The target was a tail fiber assembly protein from Serratia.

Target sequence: MNTGYYFSPELKLFFPISLAGLYKKNGSLPGDIIKIDAETFEEFAPVNKPIGKELGCDASGKPCWVMESPPTLTQRKLWAEWNKDKLTTQAESIIALIERAHRLGIATDEEKKRLTAWETYSVLLSRVDINAAPDIEWPHTPDA

Starting minibinder sequence: NEMEKLLKPKLKKKPKNVEEAIELIEREIRKKADKIGFDVLDIIIKEEEDGTYLVHVIFYDPLGKLNQIIWDQRV

In silico complex, binder last:
């Protein structure tokens, strides 16, 4: 009995109910979801999107077509959070590789210099305030 | 529908089991997304009773806008 969809008014996303257990396991099911039926989902499915419109929500939090717009502040904050995590993970991977090369005695002089740059970048990333979106100042990625 | 085509994989090799099918589908989606500039936030895949796979991809498009695609994948 797991047919239908949840809809998040904040994210403007559908979540198939049959996948709900997996979303919960991953910690990725939003807390603001409402249940909608398959007819409502099909009305607002991408194949039925009118030209110049995008998925939005009405005053009661239900799906509706709205005029296309730039990303909302909430969407920009979500992207910023994701981007910060992505860049941090990428930096940590590079740092770990250079440290490994150093421990094995095969790090080049260039790699040793780059380690300081990547470690500094990682620290600056940790200080990025995603709540400052859209006016976030991202640290420059070190030269390879 | 058109965005589905951008990410919907076509597996060349039939997977041995459900776990391999999910792994192959996810890997191909991530490869295609990377190629076209979609930043994947999440991929959730579950086998349905009819042997197809319900796939849900949440991503940021190249303009930074949050988006999604949901489809039934055959293998």
């Amino acid at each position: 009995m797991n047919t239908g969809y949840y809809f998040s008014p904040e994210l403007k996303l559908f979540f198939p109910i049959s996948l709900a257990g997996l979303y919960k396991k991953n910690g990725s099911l939003p807390g603001d979801i409402i249940k909608i039926d398959a007819e409502t989902f099909e009305e607002f499915a991408p194949v039925n999107k009118p030209i110049g419109k995008e998925l939005g929500c009405d005053a009661s939090g239900k799906p509706c077509w709205v005029m296309e717009s730039p990303p909302t502040l909430t969407q920009r904050k979500l992207w910023a959070e994701w981007n910060k995590d992505k860049l941090t993970t990428q930096a940590e991977s590079i740092i770990a590789l250079i440290e490994r090369a150093h421990r094995l005695g095969i790090a080049t002089d260039e790699e040793k210099k780059r380690l300081t740059a990547w470690e500094t970048y990682s620290v600056l990333l940790s200080r990025v305030d995603i709540n400052a979106a859209p006016d976030i100042e991202w640290p420059h990625t070190p030269d390879a | 529908n058109e965005m589905e085509k951008l990410l919907k994989p076509k597996l060349k090799k039939k997977p041995k089991n459900v776990e391999e099918a999910i792994e192959l589908i996810e890997r191909e989606i991530r490869k295609k997304a990377d190629k076209i500039g979609f930043d994947v936030l999440d991929i959730i895949i579950k086998e349905e009773e009819d042997g197809t796979y319900l796939v849900h991809v949440i991503f940021y498009d190249p303009l930074g806008k949050l988006n999604q695609i949901i489809w039934d994948q055959r293998v």

All structures and effects on binding described here were predicted by computation, not measured.

## Candidate 1: positions 67 and 68

Asn67Trp/Gln68Ile sharply decreased predicted affinity against the template, the best design so far, here the starting binder. In the binder's third strand, Asn67 had only grazed target Leu13, while Gln68 had packed on Leu13 and Phe14 and hydrogen-bonded to the Phe14 backbone. Isoleucine has no polar side chain for such a bond, but no reliable pose emerged to show which swap mattered.

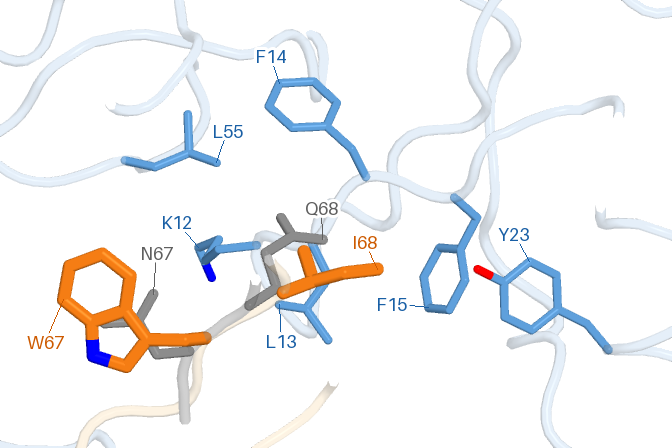
Asn67Trp/Gln68Ile overlaid on the earlier pose near target Leu13 and Phe14, with old side chains gray, new ones orange and target residues blue. Each close-up shows one of several predicted models, with close polar atoms joined by dashes; only those that persist from model to model count as bonds in the text.

## Candidate 2: positions 65 and 70

Lys65Tyr/Ile70Gln came out far behind in the prediction. In the third strand, Lys65 had formed a salt bridge with target Glu54 and contacted Ser69 and Pro71, while Ile70 had rested on Pro16. Losing either the charge or the nonpolar side chain could explain why the variant could not be placed confidently.

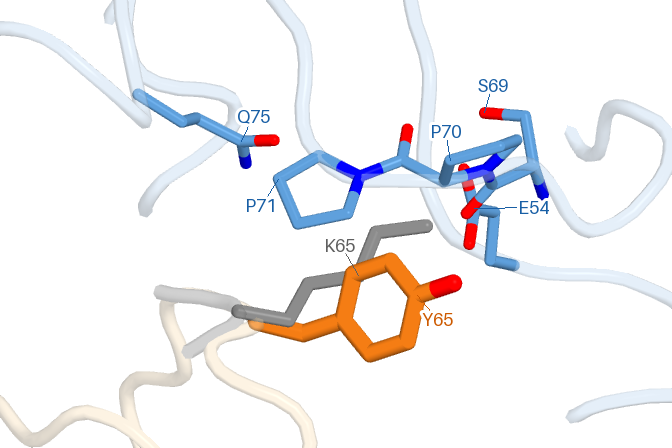
Lys65Tyr overlaid on the earlier pose near target Glu54, Ser69 and Pro71.

## Candidate 3: positions 56, 58 and 70

Predicted affinity fell steeply with His56Phe/Ile58Met/Ile70Leu. In the second strand, His56 had packed on target Phe15, Pro16 and Tyr23 and hydrogen-bonded to Tyr23, a bond phenylalanine cannot make. Ile58 had covered target Leu13 and Phe15, and Ile70 had met Pro16. Both replacements stayed hydrophobic but lost the beta-branching that suits strands. The pose was too uncertain to separate these effects.

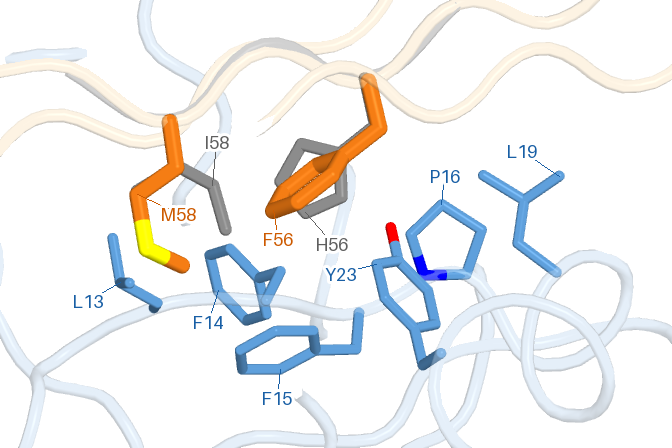
His56Phe/Ile58Met overlaid on the earlier pose near target Leu13, Phe15, Pro16 and Tyr23.

## Candidate 4: positions 41, 42 and 66

Leu41Phe/Asp42Val/Leu66Phe also landed far behind in the prediction, without a dependable pose. In the first strand, Leu41 had leaned on target Trp82 and Asp42 had hydrogen-bonded to Ser28. Third-strand Leu66 had met target Leu11 and Leu13. The rings may have been too bulky, and valine gave up the polar group.

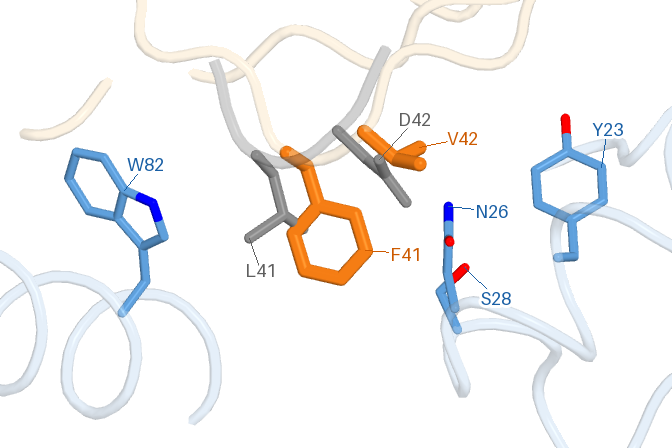
Leu41Phe/Asp42Val overlaid on the earlier pose near target Ser28 and Trp82.

## Candidate 5: positions 44, 65 and 68

With Ile44Glu/Lys65His/Gln68Phe, predicted affinity decreased greatly. First-strand Ile44 had packed against target Leu19, Leu22 and Tyr23, a greasy patch likely to disfavor a charge. The other swaps removed the side chains that had bonded to target Glu54 and Phe14. No trustworthy pose resulted, and any of the three could have been responsible.

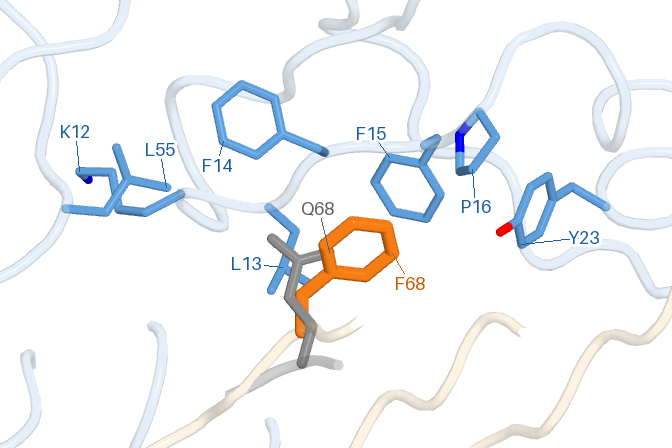
Gln68Phe overlaid on the earlier pose near target Leu13 and Phe14.

## Candidate 6: position 63

Leu63Met increased predicted affinity and became the template. Leucine in this binder loop had hardly reached target Pro71, whereas the longer, flexible methionine packed on both Pro71 and Trp79. Binder Pro62 also settled on target Trp82. This apparently outweighed binder Tyr60 losing its packing on Trp79, and Lys65 losing its Pro71 contact and its bond to the Ser69 backbone.

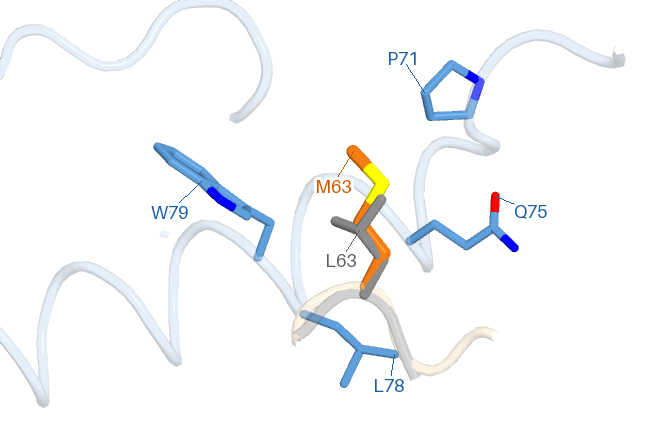
Leu63Met near target Pro71 and Trp79, with the old binder overlaid on the new pose.

## Candidate 7: position 62

Pro62Gln left predicted affinity about unchanged and was not kept. Both side chains packed on target Trp82, suggesting that this loop contact did not depend on proline's rigid ring.

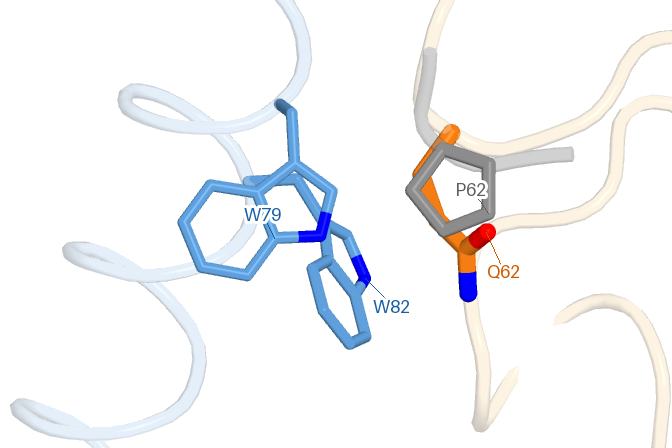
Pro62Gln beside target Trp79 and Trp82.

## Candidate 8: positions 4, 46 and 70

Glu4Asp/Lys46Glu/Ile70Val came out behind in the prediction. Binder position 4, in the first helix, had no lasting target contact either way. First-strand Glu46 still packed on target Leu19 and Leu22 but lost lysine's hydrogen bond to the Ser18 backbone. Ile70 had packed on target Pro16 and Phe41, while the shorter valine only brushed Pro16. Either loss may have contributed.

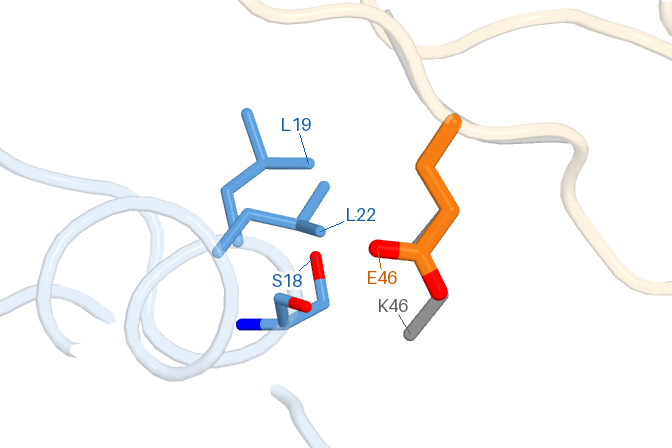
Lys46Glu beside target Ser18, Leu19 and Leu22.

## Candidate 9: positions 39, 63 and 67

The prediction put Asp39Asn/Met63Asn/Asn67Arg ahead, making it the template. First-strand Asp39 had lacked a steady contact, but asparagine packed on and hydrogen-bonded to target Trp82. Arg67 reached target Glu68 to form a salt bridge. Asn63 kept the Pro71 contact but not Trp79, and binder Pro62 left Trp82. Binder Asp34 and Gly37 gained backbone hydrogen bonds to target Lys86 and Trp79, respectively. The new polar contacts plausibly helped, though no swap was isolated.

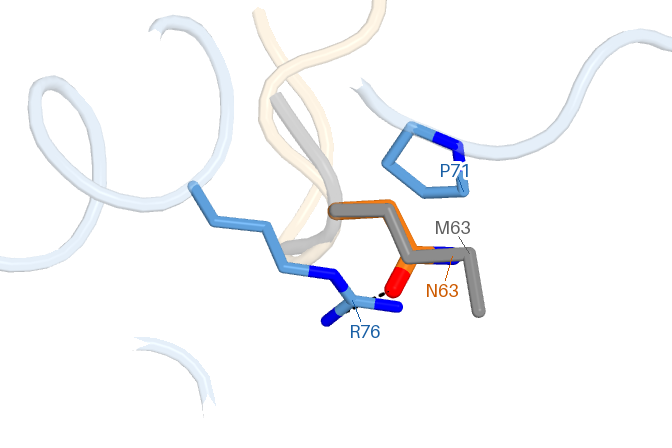
Met63Asn near target Pro71 and Arg76, with the old binder overlaid on the new pose.

## Candidate 10: positions 38, 39 and 68

Phe38Asp/Asn39Asp/Gln68Glu decreased predicted affinity. Loop residue 38 lost its faint contact with target Trp82, while binder Glu68 preserved glutamine's contacts. Asp39 still packed on Trp82, but hydrogen-bonded to Trp79 instead and paired with target Lys86. Binder Tyr60 and Leu41 gained tryptophan packing, yet the backbone bonds from Asp34 and Gly37 vanished. The added negative charge may have disturbed that arrangement.

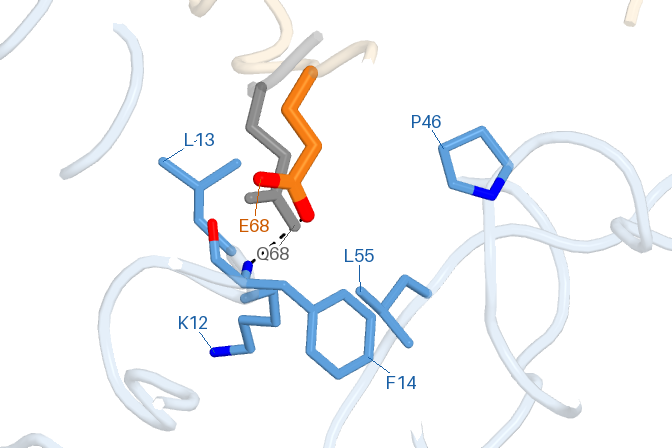
Gln68Glu beside target Lys12, Leu13 and Phe14.

## Candidate 11: position 60

Tyr60Arg came out level in the prediction, so the template stayed. By now, second-strand Tyr60 only skimmed target Trp79, and arginine was similarly distant from Leu78 and Trp79. There was apparently little to lose or gain.

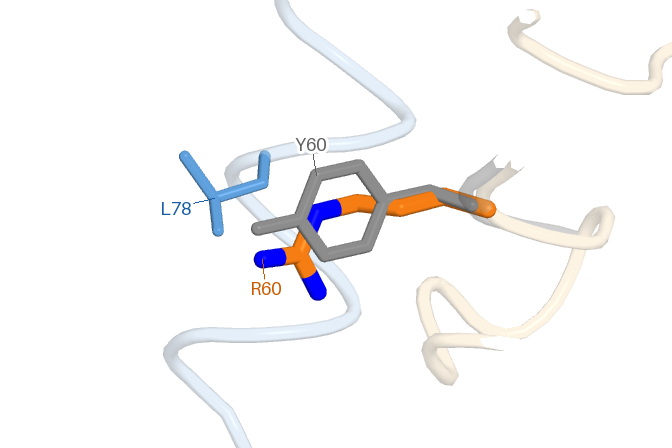
Tyr60Arg near target Leu78.

## Candidate 12: positions 37, 45 and 54

A large drop in predicted affinity followed Gly37Ala/Ile45Glu/Leu54Phe. Loop residue 37 lost its backbone bond to target Trp79, and first-strand residue 45 its light touch on Leu22. Second-strand Leu54 had packed on target Pro16 and Leu19, but phenylalanine merely grazed Tyr5 and Ser18. The ring may not have fitted, or the loop may have needed glycine's flexibility. Packing gained along the third strand did not compensate.

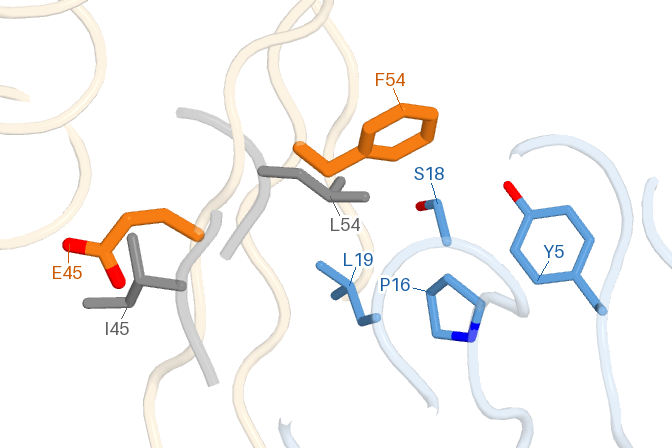
Ile45Glu/Leu54Phe near target Tyr5, Pro16, Ser18 and Leu19.

## Candidate 13: position 56

His56Asn fell behind in the prediction. Asparagine kept the hydrogen bond to target Tyr23 but lost the bond to the Phe14 backbone and the packing on Phe15, Pro16 and Tyr23. Despite contacts gained elsewhere, this single swap suggested that the site needed histidine's combination of ring and polarity.

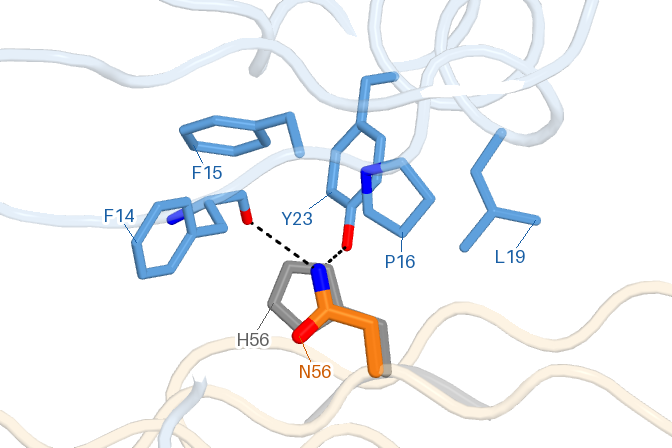
His56Asn beside target Phe14, Phe15, Pro16 and Tyr23.

## Candidate 14: positions 44 and 61

Predicted affinity increased with Ile44Thr/Asp61Asn, which became the template. Threonine, beta-branched like isoleucine, still packed on target Leu19, Leu22 and Tyr23. Second-strand residue 61 lost its charge and remained at the fringe of target Trp79. Some contacts disappeared, including binder Arg67's salt bridge to target Glu68, so the contacts did not explain the gain.

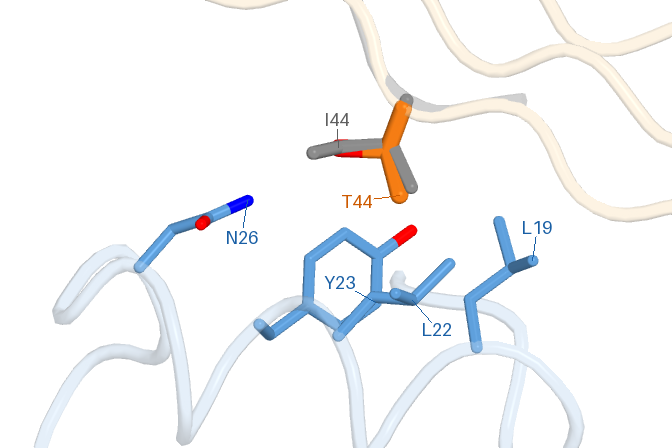
Ile44Thr beside target Leu19, Leu22 and Tyr23.

## Candidate 15: positions 46 and 63

Lys46Ala/Asn63Glu made no clear difference to predicted affinity and was not adopted. Alanine gave up the bond to target Ser18 and most of the packing on Leu19, while Glu63 packed on target Pro71 as asparagine had. Unless the swaps offset each other, the Ser18 bond was dispensable, making its loss a weaker explanation for candidate 8.

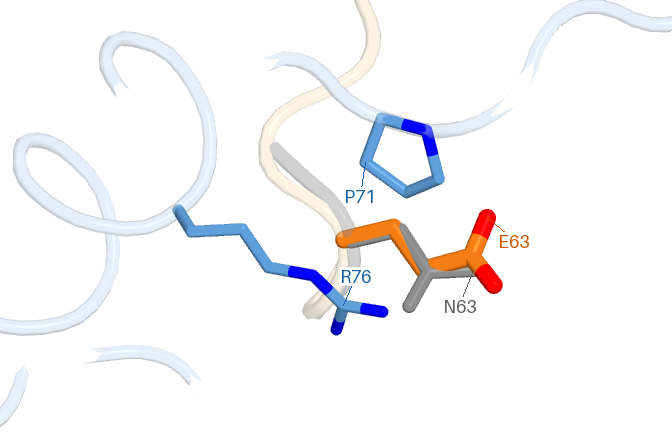
Asn63Glu near target Pro71 and Arg76.

## Candidate 16: position 65

Lys65Ser sharply decreased predicted affinity. Lysine had formed a salt bridge with target Glu54 and hydrogen-bonded to Ser69, including its backbone, whereas the short, neutral serine scarcely reached Ser69. The pose shifted, and binder Asp34 lost its hold on target Lys86. Lys65 therefore seemed to anchor the binder, consistent with candidates 2 and 5.

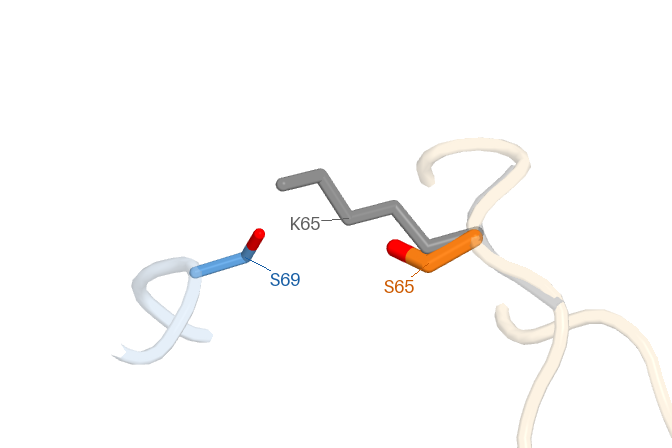
Lys65Ser near target Ser69, with the old binder overlaid on the new pose.

## The final design

Candidate 14 was the best overall, with a confidently modelled interface, and came out far ahead of the start in the prediction. It carried Asp39Asn/Ile44Thr/Asp61Asn/Leu63Asn/Asn67Arg.

Final sequence: NEMEKLLKPKLKKKPKNVEEAIELIEREIRKKADKIGFNVLDITIKEEEDGTYLVHVIFYNPNGKLRQIIWDQRV

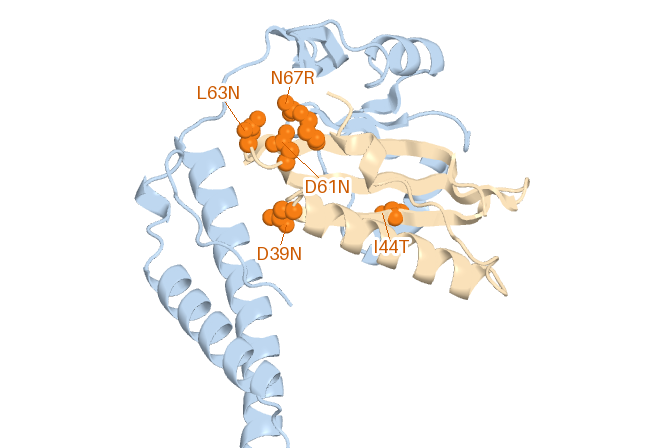
The final complex, with the target pale blue, the binder pale orange and side chains that differ from the start as orange spheres.

## What this target wants

The predictions favored a binder sheet covering the hydrophobic surface from target Leu11 to Tyr23. Binder Leu54, Ile58, Leu66 and Ile70 supplied aliphatic packing, with compact Thr44 beside them. His56 provided a hydrogen-bonding ring, and Gln68 a polar link to the target's Phe14 backbone.

Beyond that patch, the predictions favored a long, positive side chain at binder position 65, facing target Glu54, which Arg67 also engaged in the final model. Binder Asp34, Gly37 and Asn39 held the target helix bearing Trp79, Trp82, Lys86 and Gln90. Positions 60, 62 and 63, and probably 46, appeared tolerant.

The clearest things to avoid, each isolated by a single swap, were shortening and neutralizing Lys65 and removing the ring of His56. Larger aromatics along the strands and extra negative charge around binder positions 38 and 39 were also disfavored in the predictions, though only in combination with other swaps.